# Tuning a nanobody against pyridoxal phosphate homeostasis protein

The starting design is a 119-residue nanobody that sits with all three CDR loops against its target, pyridoxal phosphate homeostasis protein from Bacteroidota. Every structure and binding outcome here is a computer prediction, not a measurement.

Target sequence: MAIKDKLAELKASLPAGVRLVAVSKTYPAEVVREAYDAGQRLFGENRPQEMDAKRQQLPADIEWHMIGHLQTNKVKLIAPYVSMIHSVDSAKLLGVINEQALKNNRVIDVLFEVHVAREESKHGWNEGELIAYLRGGEYRQMQGVRFRGLMGVATFTDDGSVVRDEFMRLNGLFSRLRHDFFGRDFDTLSMGMSGDYLQAIACGGNMVRIGSLIFGARNYV

Starting design: QVQLQESGGGLVQAGGSLRLSCAASGSVGRIDIFGWYRQAPGKLRELVAAIDIFGLTDYADSVKGRFTISRDNAKNTVYLQMNSLKAEDTAVYYCNAEYEGLYDDRDYWGQGTQVTVSS

This is the structural model for those sequences.
């Protein structure tokens, strides 16, 4: 089955208003180009160096999304062009993104990554930490970023009730932050991957991050 | 955790058929793609067939029209029906399950089952 056909099948499963980020990590630029030729423009990468290497080989109208861990010293590599950074999980990282955006005469869209899964993780804000940061008000002075919403990942489990509860917690936080701190621009709830995106959408997600259902098995020659 | 157990391998004459089974257990509902791979002596492991959650399939060119991958969701079992077998199909066949995570992709492999096609 060609990437074009897989992409068409996947897009047919998405309701209106749900945006697709094609997760291109580990795939070479020529594979990404096949999806581009089929009309896909939003691509997600986990590693800034990989994103930058592929960007140099691919059409300039690709909207690159940084969805994996972003070290502060790597922000400068993608700040000139990145469309959205999903993985903003500290005040320090947010500050560096703001500074680099201003140096590039840009406003960069960001999502706060919030940890909702049961697995231990080094990544993502604790909900209380994020709310405390926002109450401090420092973010209001940042002219280089636009706060577009939240990103999260559910627990790896077959228990659908666990996954639903976690997605609903993230949606609840999203609605609260939109109401209490932001406004209409805070409109993106990035949750759902190949194994759980339909449930994420049912829980209010409107941006999904899907790789394997587009690009197929990772072990290719 | 996902565990995979292959069965159905063996010795078969050229032109014959075999059906491989892969029983999956654990967190199977989160698996994005199941696949069959094979490795002949002295060669790299290669994809034979894959099936996703929509039932969409991919096949290596060398097996198109002869092999069929399928999945029984009720039994958590993935099958490879191999028809019109050739000597060059001789290999160890491995079941694979892929999970796409944000920070950790996961691959699960079975132990393999030998398929030997005699001329």
């Amino acid at each position: 089955m060609a990437i074009k056909d897989k992409l068409a099948e996947l897009k047919a499963s998405l309701p209106a208003g749900v945006r697709l980020v094609a997760v291109s990590k580990t795939y070479p630029a020529e594979v990404v180009r096949e999806a581009y030729d089929a009309g896909q423009r939003l691509f997600g990468e986990n590693r800034p160096q990989e994103m930058d290497a592929k960007r140099q080989q691919l059409p300039a109208d690709i909207e690159w999304h940084m969805i994996g861990h972003l070290q502060t010293n790597k922000v400068k590599l993608i700040a000139p062009y990145v469309s959205m950074i999903h993985s903003v999980d500290s005040a320090k990282l947010l500050g560096v993104i703001n500074e680099q955006a201003l140096k590039n005469n840009r406003v960069i869209d960001v999502l706060f990554e919030v940890h909702v899964a049961r697995e231990e993780s080094k990544h993502g804000w604790n909900e209380g930490e994020l709310i405390a940061y926002l109450r401090g008000g420092e973010y209001r002075q940042m002219q280089g970023v636009r706060f577009r919403g939240l990103m999260g990942v559910a627990t790896f489990t077959d228990d659908g009730s666990v996954v639903r509860d976690e997605f609903m917690r993230l949606n609840g936080l999203f609605s609260r932050l939109r109401h209490d701190f932001f406004g209409r621009d805070f409109d993106t709830l990035s949750m759902g991957m190949s194994g759980d995106y339909l449930q994420a959408i049912a829980c209010g997600g409107n941006m999904v991050r899907i790789g394997s259902l587009i690009f197929g098995a990772r072990n290719y020659v | 955790q996902v565990q995979l157990q292959e069965s159905g391998g063996g010795l078969v004459q050229a032109g014959g058929s075999l059906r491989l089974s892969c029983a999956a257990s654990g967190s199977v509902g989160r698996i994005d793609i199941f696949g069959w791979y094979r490795q002949a002596p002295g060669k790299l492991r290669e994809l034979v067939a894959a099936i996703d959650i929509f039932g969409l399939t991919d096949y290596a060119d060398s097996v198109k029209g002869r092999f069929t991958i399928s999945r029984d969701n009720a039994k958590n079992t993935v099958y490879l029906q191999m028809n019109s077998l050739k000597a060059e199909d001789t290999a160890v066949y491995y079941c694979n399950a892929e999970y796409e995570g944000l920070y950790d992709d996961r691959d699960y492999w079975g132990q393999g089952t030998q398929v030997t096609v005699s001329s």

Numbering runs sequentially along each chain, without an antibody scheme. Residues belong to the binder unless marked as the target's.

CDR1 lies against target F156, D158 and S194–D196, while CDR2 meets the target's N-terminus and L213. CDR3 places L102 among hydrophobic side chains and surrounds target R218 with acidic ones. Each trial mutates the template, meaning the best design so far.

## Y103L

Y103 in CDR3 rests against target G68, H69, E113 and H123, hydrogen-bonding to E113. Does leucine improve binding, or is it a liability?

Prediction: It is a severe liability, and the template stands. No reliable bound arrangement emerges, plausibly because leucine supplies neither the broad ring nor the hydroxyl.

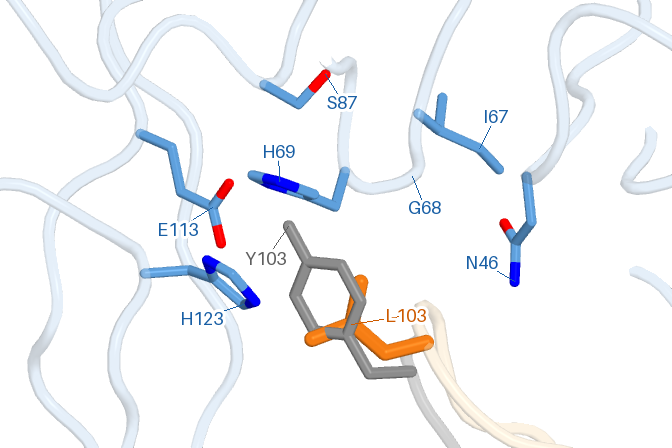
Y103L with target H69, E113 and H123; close-ups show old side chains in gray, new ones in orange and target residues in blue. Dashes in these pictures mark polar contacts in a single prediction; a bond that most other predictions lack is treated as absent in the text.

## I33V, I53L and Y99F

I33 in CDR1 touches target S212, G216 and A217, and I53 in CDR2 touches target L213. Y99 in CDR3 meets target F156 and R218. Does this variant outperform the template?

Prediction: No, it falls far short and is dropped. Its placement is too uncertain for contacts to show which conservative mutation matters.

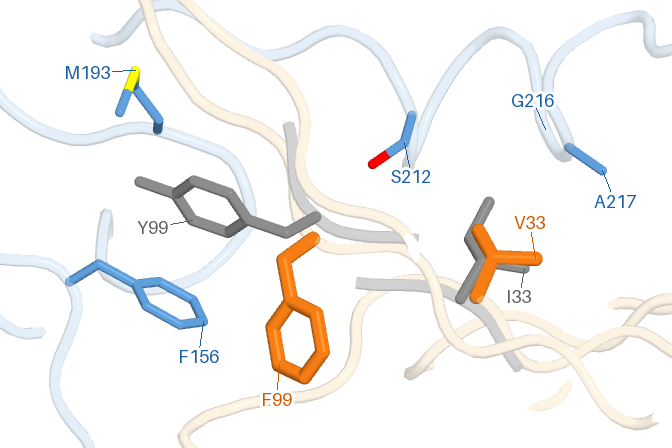
I33V and Y99F with target F156, S212, G216 and A217.

## D52F, L56E and D58N

In CDR2, D52 touches target L213, L56 touches target M1, K6 and E9, and D58 bonds with target M1 and K6. Do these mutations strengthen, weaken or preserve binding?

Prediction: They weaken it, by this estimate, and are discarded. F52 adds packing, but E56 approaches the like-charged target E9, and N58 loses the salt bridge to target K6. The electrostatic costs may outweigh the added contact.

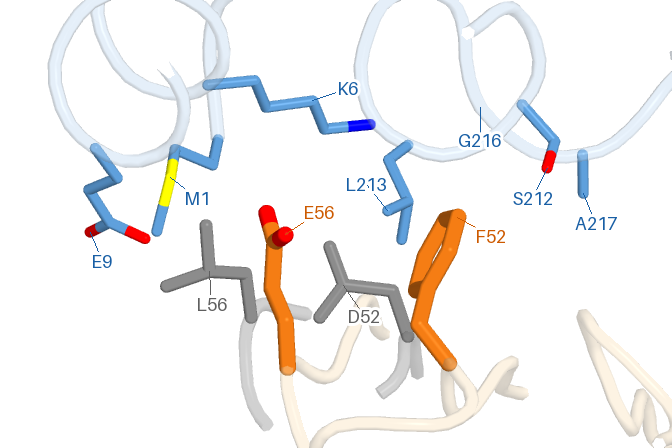
L56E and D52F with target K6, E9 and L213.

## E100Q and Y103L

E100 in CDR3 hydrogen-bonds to target S194 and the backbone of target G211 and S212; Y103 bonds to target E113. Does this pair help binding or hinder it?

Prediction: It hinders binding greatly and is dropped. No dependable complex forms in the model. Y103L alone has that effect, so E100Q's contribution is unknown.

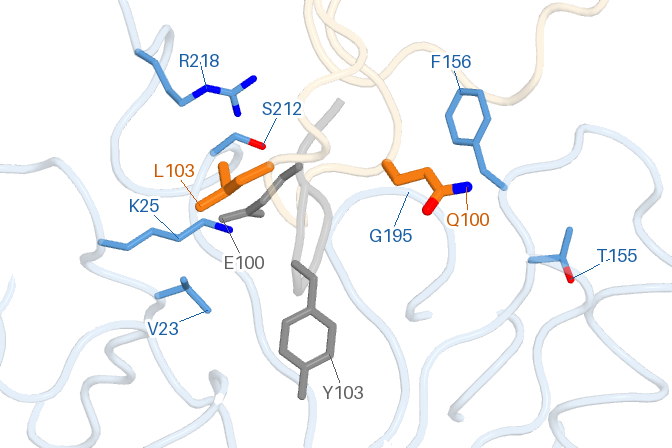
E100Q and Y103L laid onto the earlier design's pose, with target K25, G195 and S212.

## E98V

E98 in CDR3 touches target A217 and holds target R218 through a salt bridge and a bond to its backbone. Is it fair to say valine outperforms it?

Prediction: No, performance is on par, and the template stays. V98 makes no lasting contact, suggesting that the glutamate's interactions bring little net benefit.

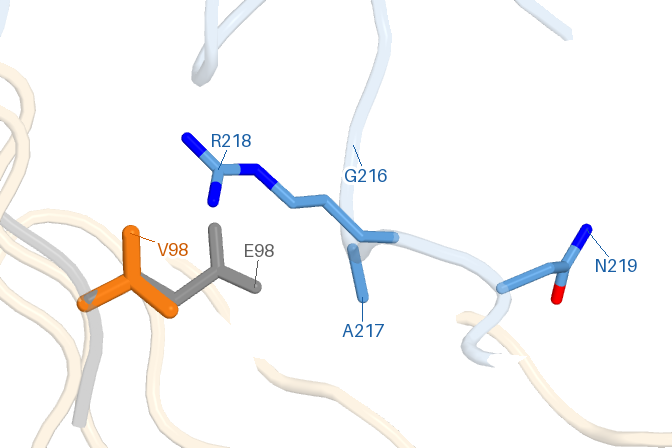
E98V with target A217, R218 and N219.

## T57P and E98Q

T57 in CDR2 shares a backbone hydrogen bond with target M1, and E98 pairs with target R218. Is binding likely to strengthen, weaken or hold?

Prediction: It strengthens, and this variant becomes the template. P57 retains the bond and may stiffen its loop. Q98 gives up the salt bridge but keeps the bond to the target backbone, and it joins N96 and D107 in engaging target Y220. Neither mutation can take sole credit.

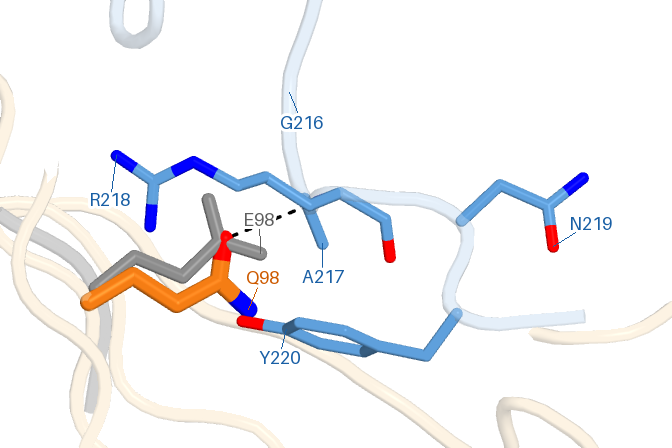
E98Q with target A217, R218 and Y220.

## D105I and R106H

In CDR3, D105 forms salt bridges with target K25 and R218, while R106 pairs with target E119 and touches target F156. Are these replacements an asset or a liability?

Prediction: They are a liability and are not kept. I105 touches both basic partners without balancing their charge, and H106 has no stable contact. The lost salt bridges are a likely cause.

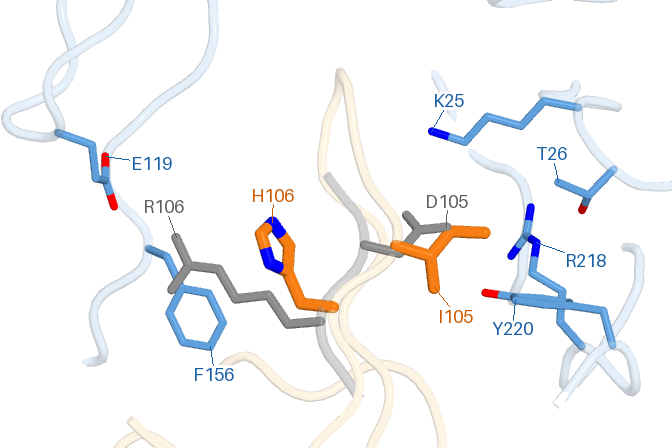
D105I and R106H with target K25, E119, F156 and R218.

## D58L

D58 hydrogen-bonds to the backbone of target M1 and forms a salt bridge with target K6. Does the leucine variant beat the template?

Prediction: No, it underperforms badly, so D58 stays. Leucine loses both interactions. D52 picks up a salt bridge to target K6, but this apparently cannot replace a polar anchor at 58.

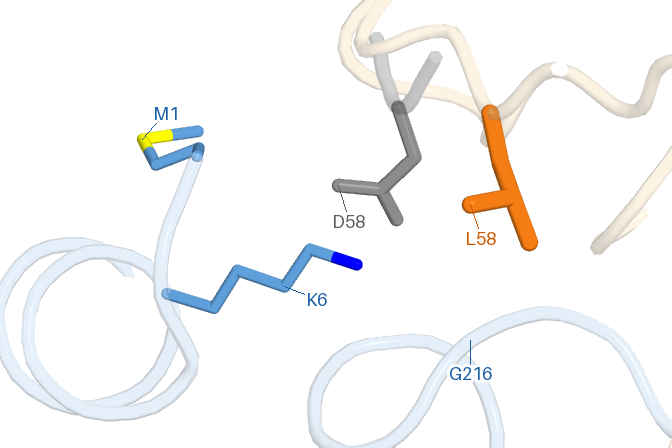
D58L with target M1, K6 and G216.

## A50F, Q98W and L102Y

A50 in CDR2 grazes target A217, and Q98 contacts target A217, R218 and Y220. L102 nestles among target I67, M151 and V153. Do three aromatic replacements strengthen, weaken or preserve binding?

Prediction: They weaken it, leaving the template unchanged. F50 gains packing and Y102 keeps leucine's partners, but W98 only rests against target R218. Hydrogen bonds from positions 96, 98 and 99 disappear, perhaps because added bulk displaces CDR3.

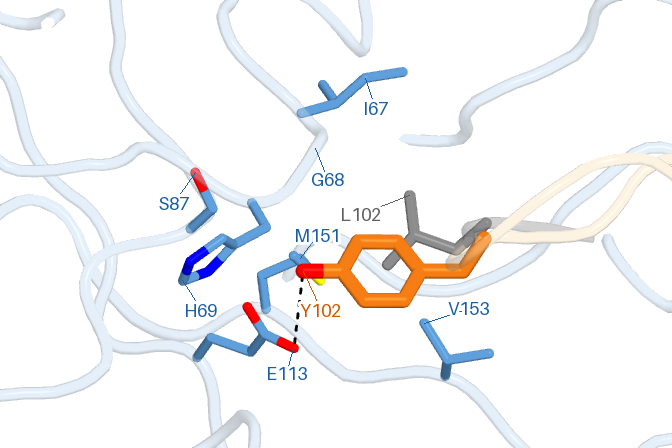
L102Y with target I67, M151 and V153.

## D52Y, Y99L and D107R

D52 touches target L213, and Y99 meets target F156 and R218. D107 in CDR3 bonds with target R218 and Y220. Does this set improve binding or impair it?

Prediction: It impairs binding sharply and is discarded. Y52 gains a hydrogen bond to target K6, but L99 loses its contacts and R107 only brushes target Y220. Reversing a charge beside target R218 probably contributes.

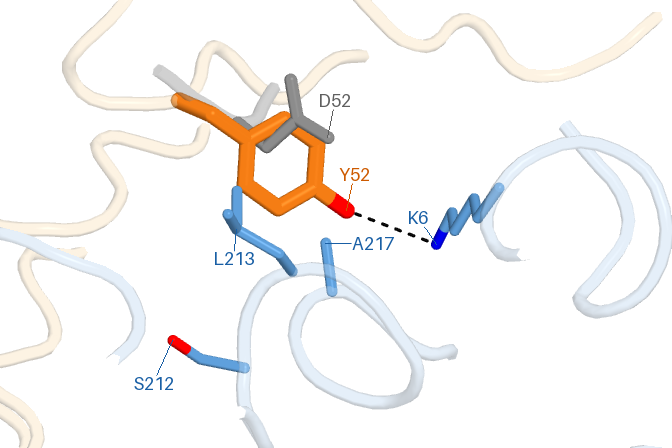
D52Y with target K6 and L213.

## F54L

F54 in CDR2 lies against target Y197 and L213. Does leucine outperform it?

Prediction: Yes, and L54 joins the template. It keeps target L213 and trades target Y197 for L10. A smaller, branched side chain may fit better between these hydrophobic helix residues.

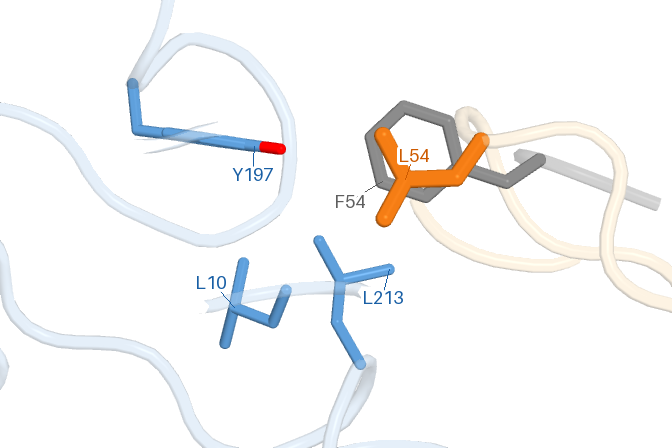
F54L with target L10, Y197 and L213.

## G29F

G29 in CDR1 just reaches target D158. Would phenylalanine strengthen, weaken or preserve binding?

Prediction: It weakens binding, by this estimate, so G29 remains. F29 spreads over target F156, T157 and D158, while framework L44 loses target V221. These contacts offer no clear explanation, though the loop may need glycine's flexibility.

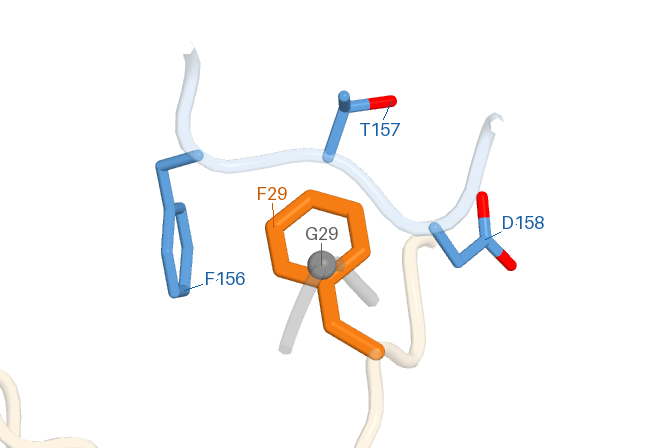
G29F with target F156, T157 and D158.

## I53Y

I53 leans on target L213. Is tyrosine an improvement or a liability?

Prediction: Neither; it is about neutral, and I53 stays. Y53 contacts target G195 instead. New hydrogen bonds elsewhere may offset losses, including E100's bond to target S194.

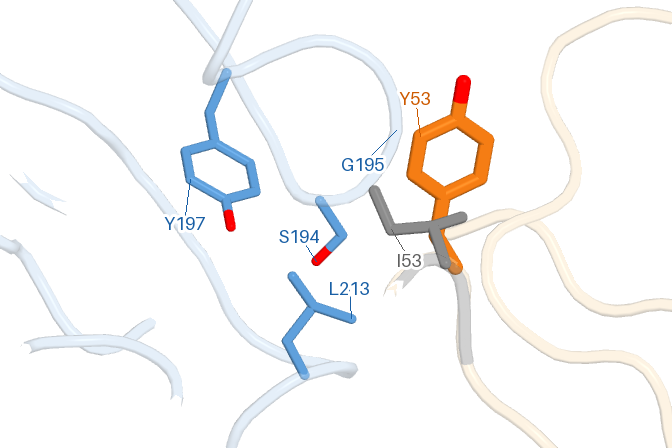
I53Y with target G195 and L213.

## R30Y, D58L and Y103D

R30 in CDR1 touches target D196, D58 holds target M1 and K6, and Y103 bonds to target E113. Does this variant surpass the template?

Prediction: No, it trails far behind and is dropped. Y30 meets target D158 and G195, L58 scarcely reaches target M1, and D103 exchanges the ring's contacts for a bond to target N46. D58L is already costly alone, so R30Y cannot be judged.

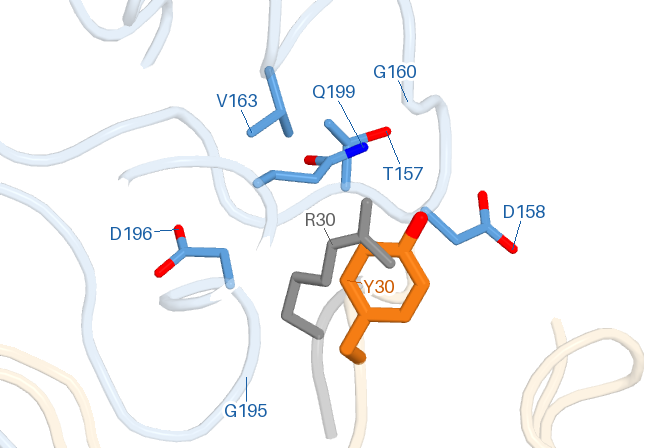
R30Y with target D158, G195 and D196.

## D105Y

D105 bridges target K25 and R218. Should tyrosine make binding stronger, weaker or much the same?

Prediction: Weaker, so D105 is retained. Y105 lies against target R218, but both salt bridges vanish. Like the variant containing I105, this suggests that packing cannot replace negative charge here.

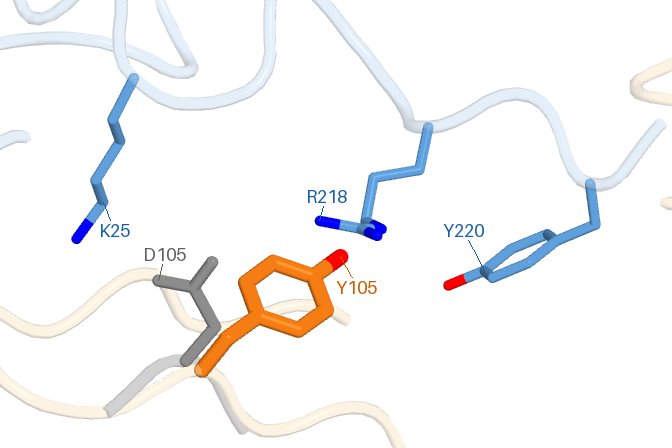
D105Y with target K25, R218 and Y220.

## L102F and R106M

L102 contacts target I67, M151 and V153. R106 touches target F156 and bonds through its backbone to target R218. Does this pair help or hurt binding?

Prediction: It hurts greatly and is discarded. F102 trades target I67 for M193, and M106 keeps only target F156. Neighboring Y103 loses much of its packing, possibly because the larger residue at 102 shifts the loop tip.

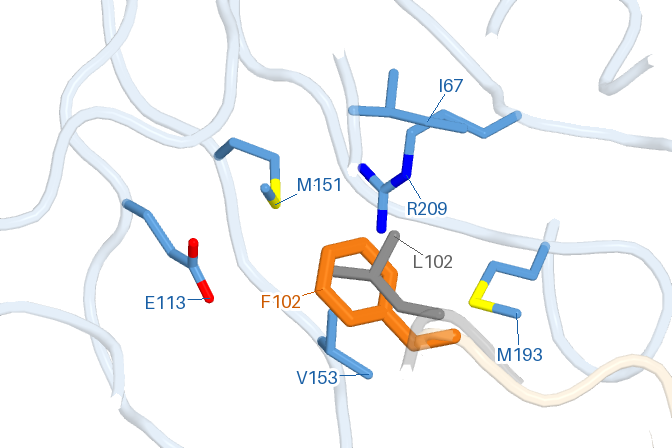
L102F with target I67, M151, V153 and M193.

## R30G, D32P and F34T

In CDR1, R30 touches target D196, D32 touches target S194 and bonds to the backbone of target G195, and F34 has no regular target partner. Does this variant outperform the template?

Prediction: Yes, and it becomes the template. P32 rests on target S194 and G195, G30 skims the latter, and T34 still lacks a partner. Glycine and proline may favor a better-fitting loop shape, though the three effects cannot be separated.

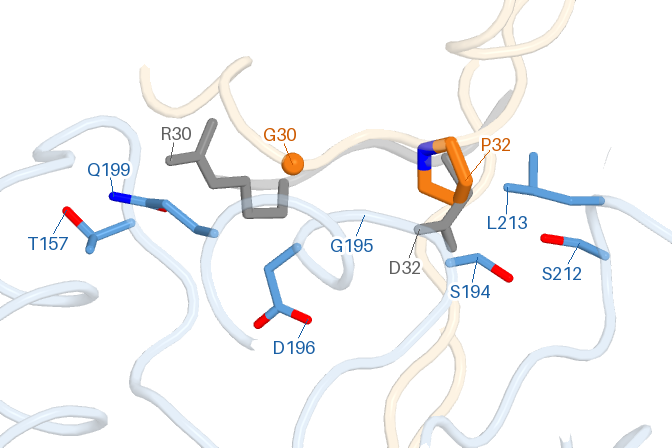
R30G and D32P with target S194, G195 and D196.

## P32A and I33N

P32 covers target S194 and G195, and I33 meets target S212, G216 and A217. Do these mutations strengthen, weaken or preserve binding?

Prediction: They weaken it and are not kept. A32 loses target G195, while N33 bonds to target S212 but loses target G216. The new hydrogen bond seems not to repay the reduced packing and rigidity.

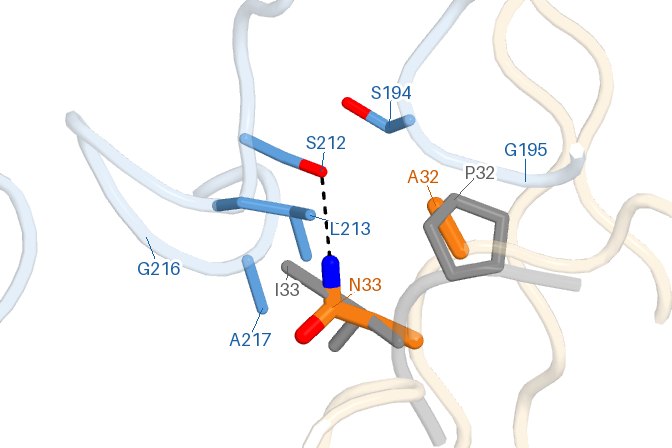
I33N and P32A with target S194, G195, S212 and G216.

## The design with R30G, D32P, F34T, F54L, T57P and E98Q

The best design carries these six mutations. Its interface is modelled with confidence, and its predicted binding is far better than the starting design's.

Final design: QVQLQESGGGLVQAGGSLRLSCAASGSVGGIPITGWYRQAPGKLRELVAAIDILGLPDYADSVKGRFTISRDNAKNTVYLQMNSLKAEDTAVYYCNAQYEGLYDDRDYWGQGTQVTVSS

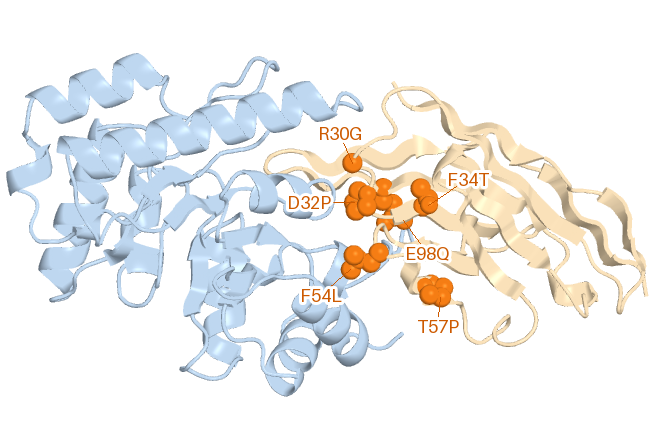
The final complex, with the target in pale blue, the binder in pale orange and side chains that differ from the start as orange spheres.

## What this target wants from a binder

The predictions most clearly favor tyrosine at 103 beside target E113, aspartate at 58 for target M1 and K6, and aspartate at 105 for target K25 and R218. Single replacements at each lower predicted binding. They also favor leucine over phenylalanine at 54, and glycine over phenylalanine at 29.

Combined mutations give less certain support to hydrophobic I33 and L102, aromatic Y99, basic R106 and acidic D107. P57 and Q98 are favored together, as are G30, P32 and T34. E100 is well connected but never tested alone, while 53 and 98 tolerate some variation.

The predictions argue against trading salt bridges for hydrophobic contact and, more tentatively, against enlarging 102 or putting like charges beside target E9 and R218. Added aromatic bulk never improves predicted binding in these trials, even when it touches more of the target.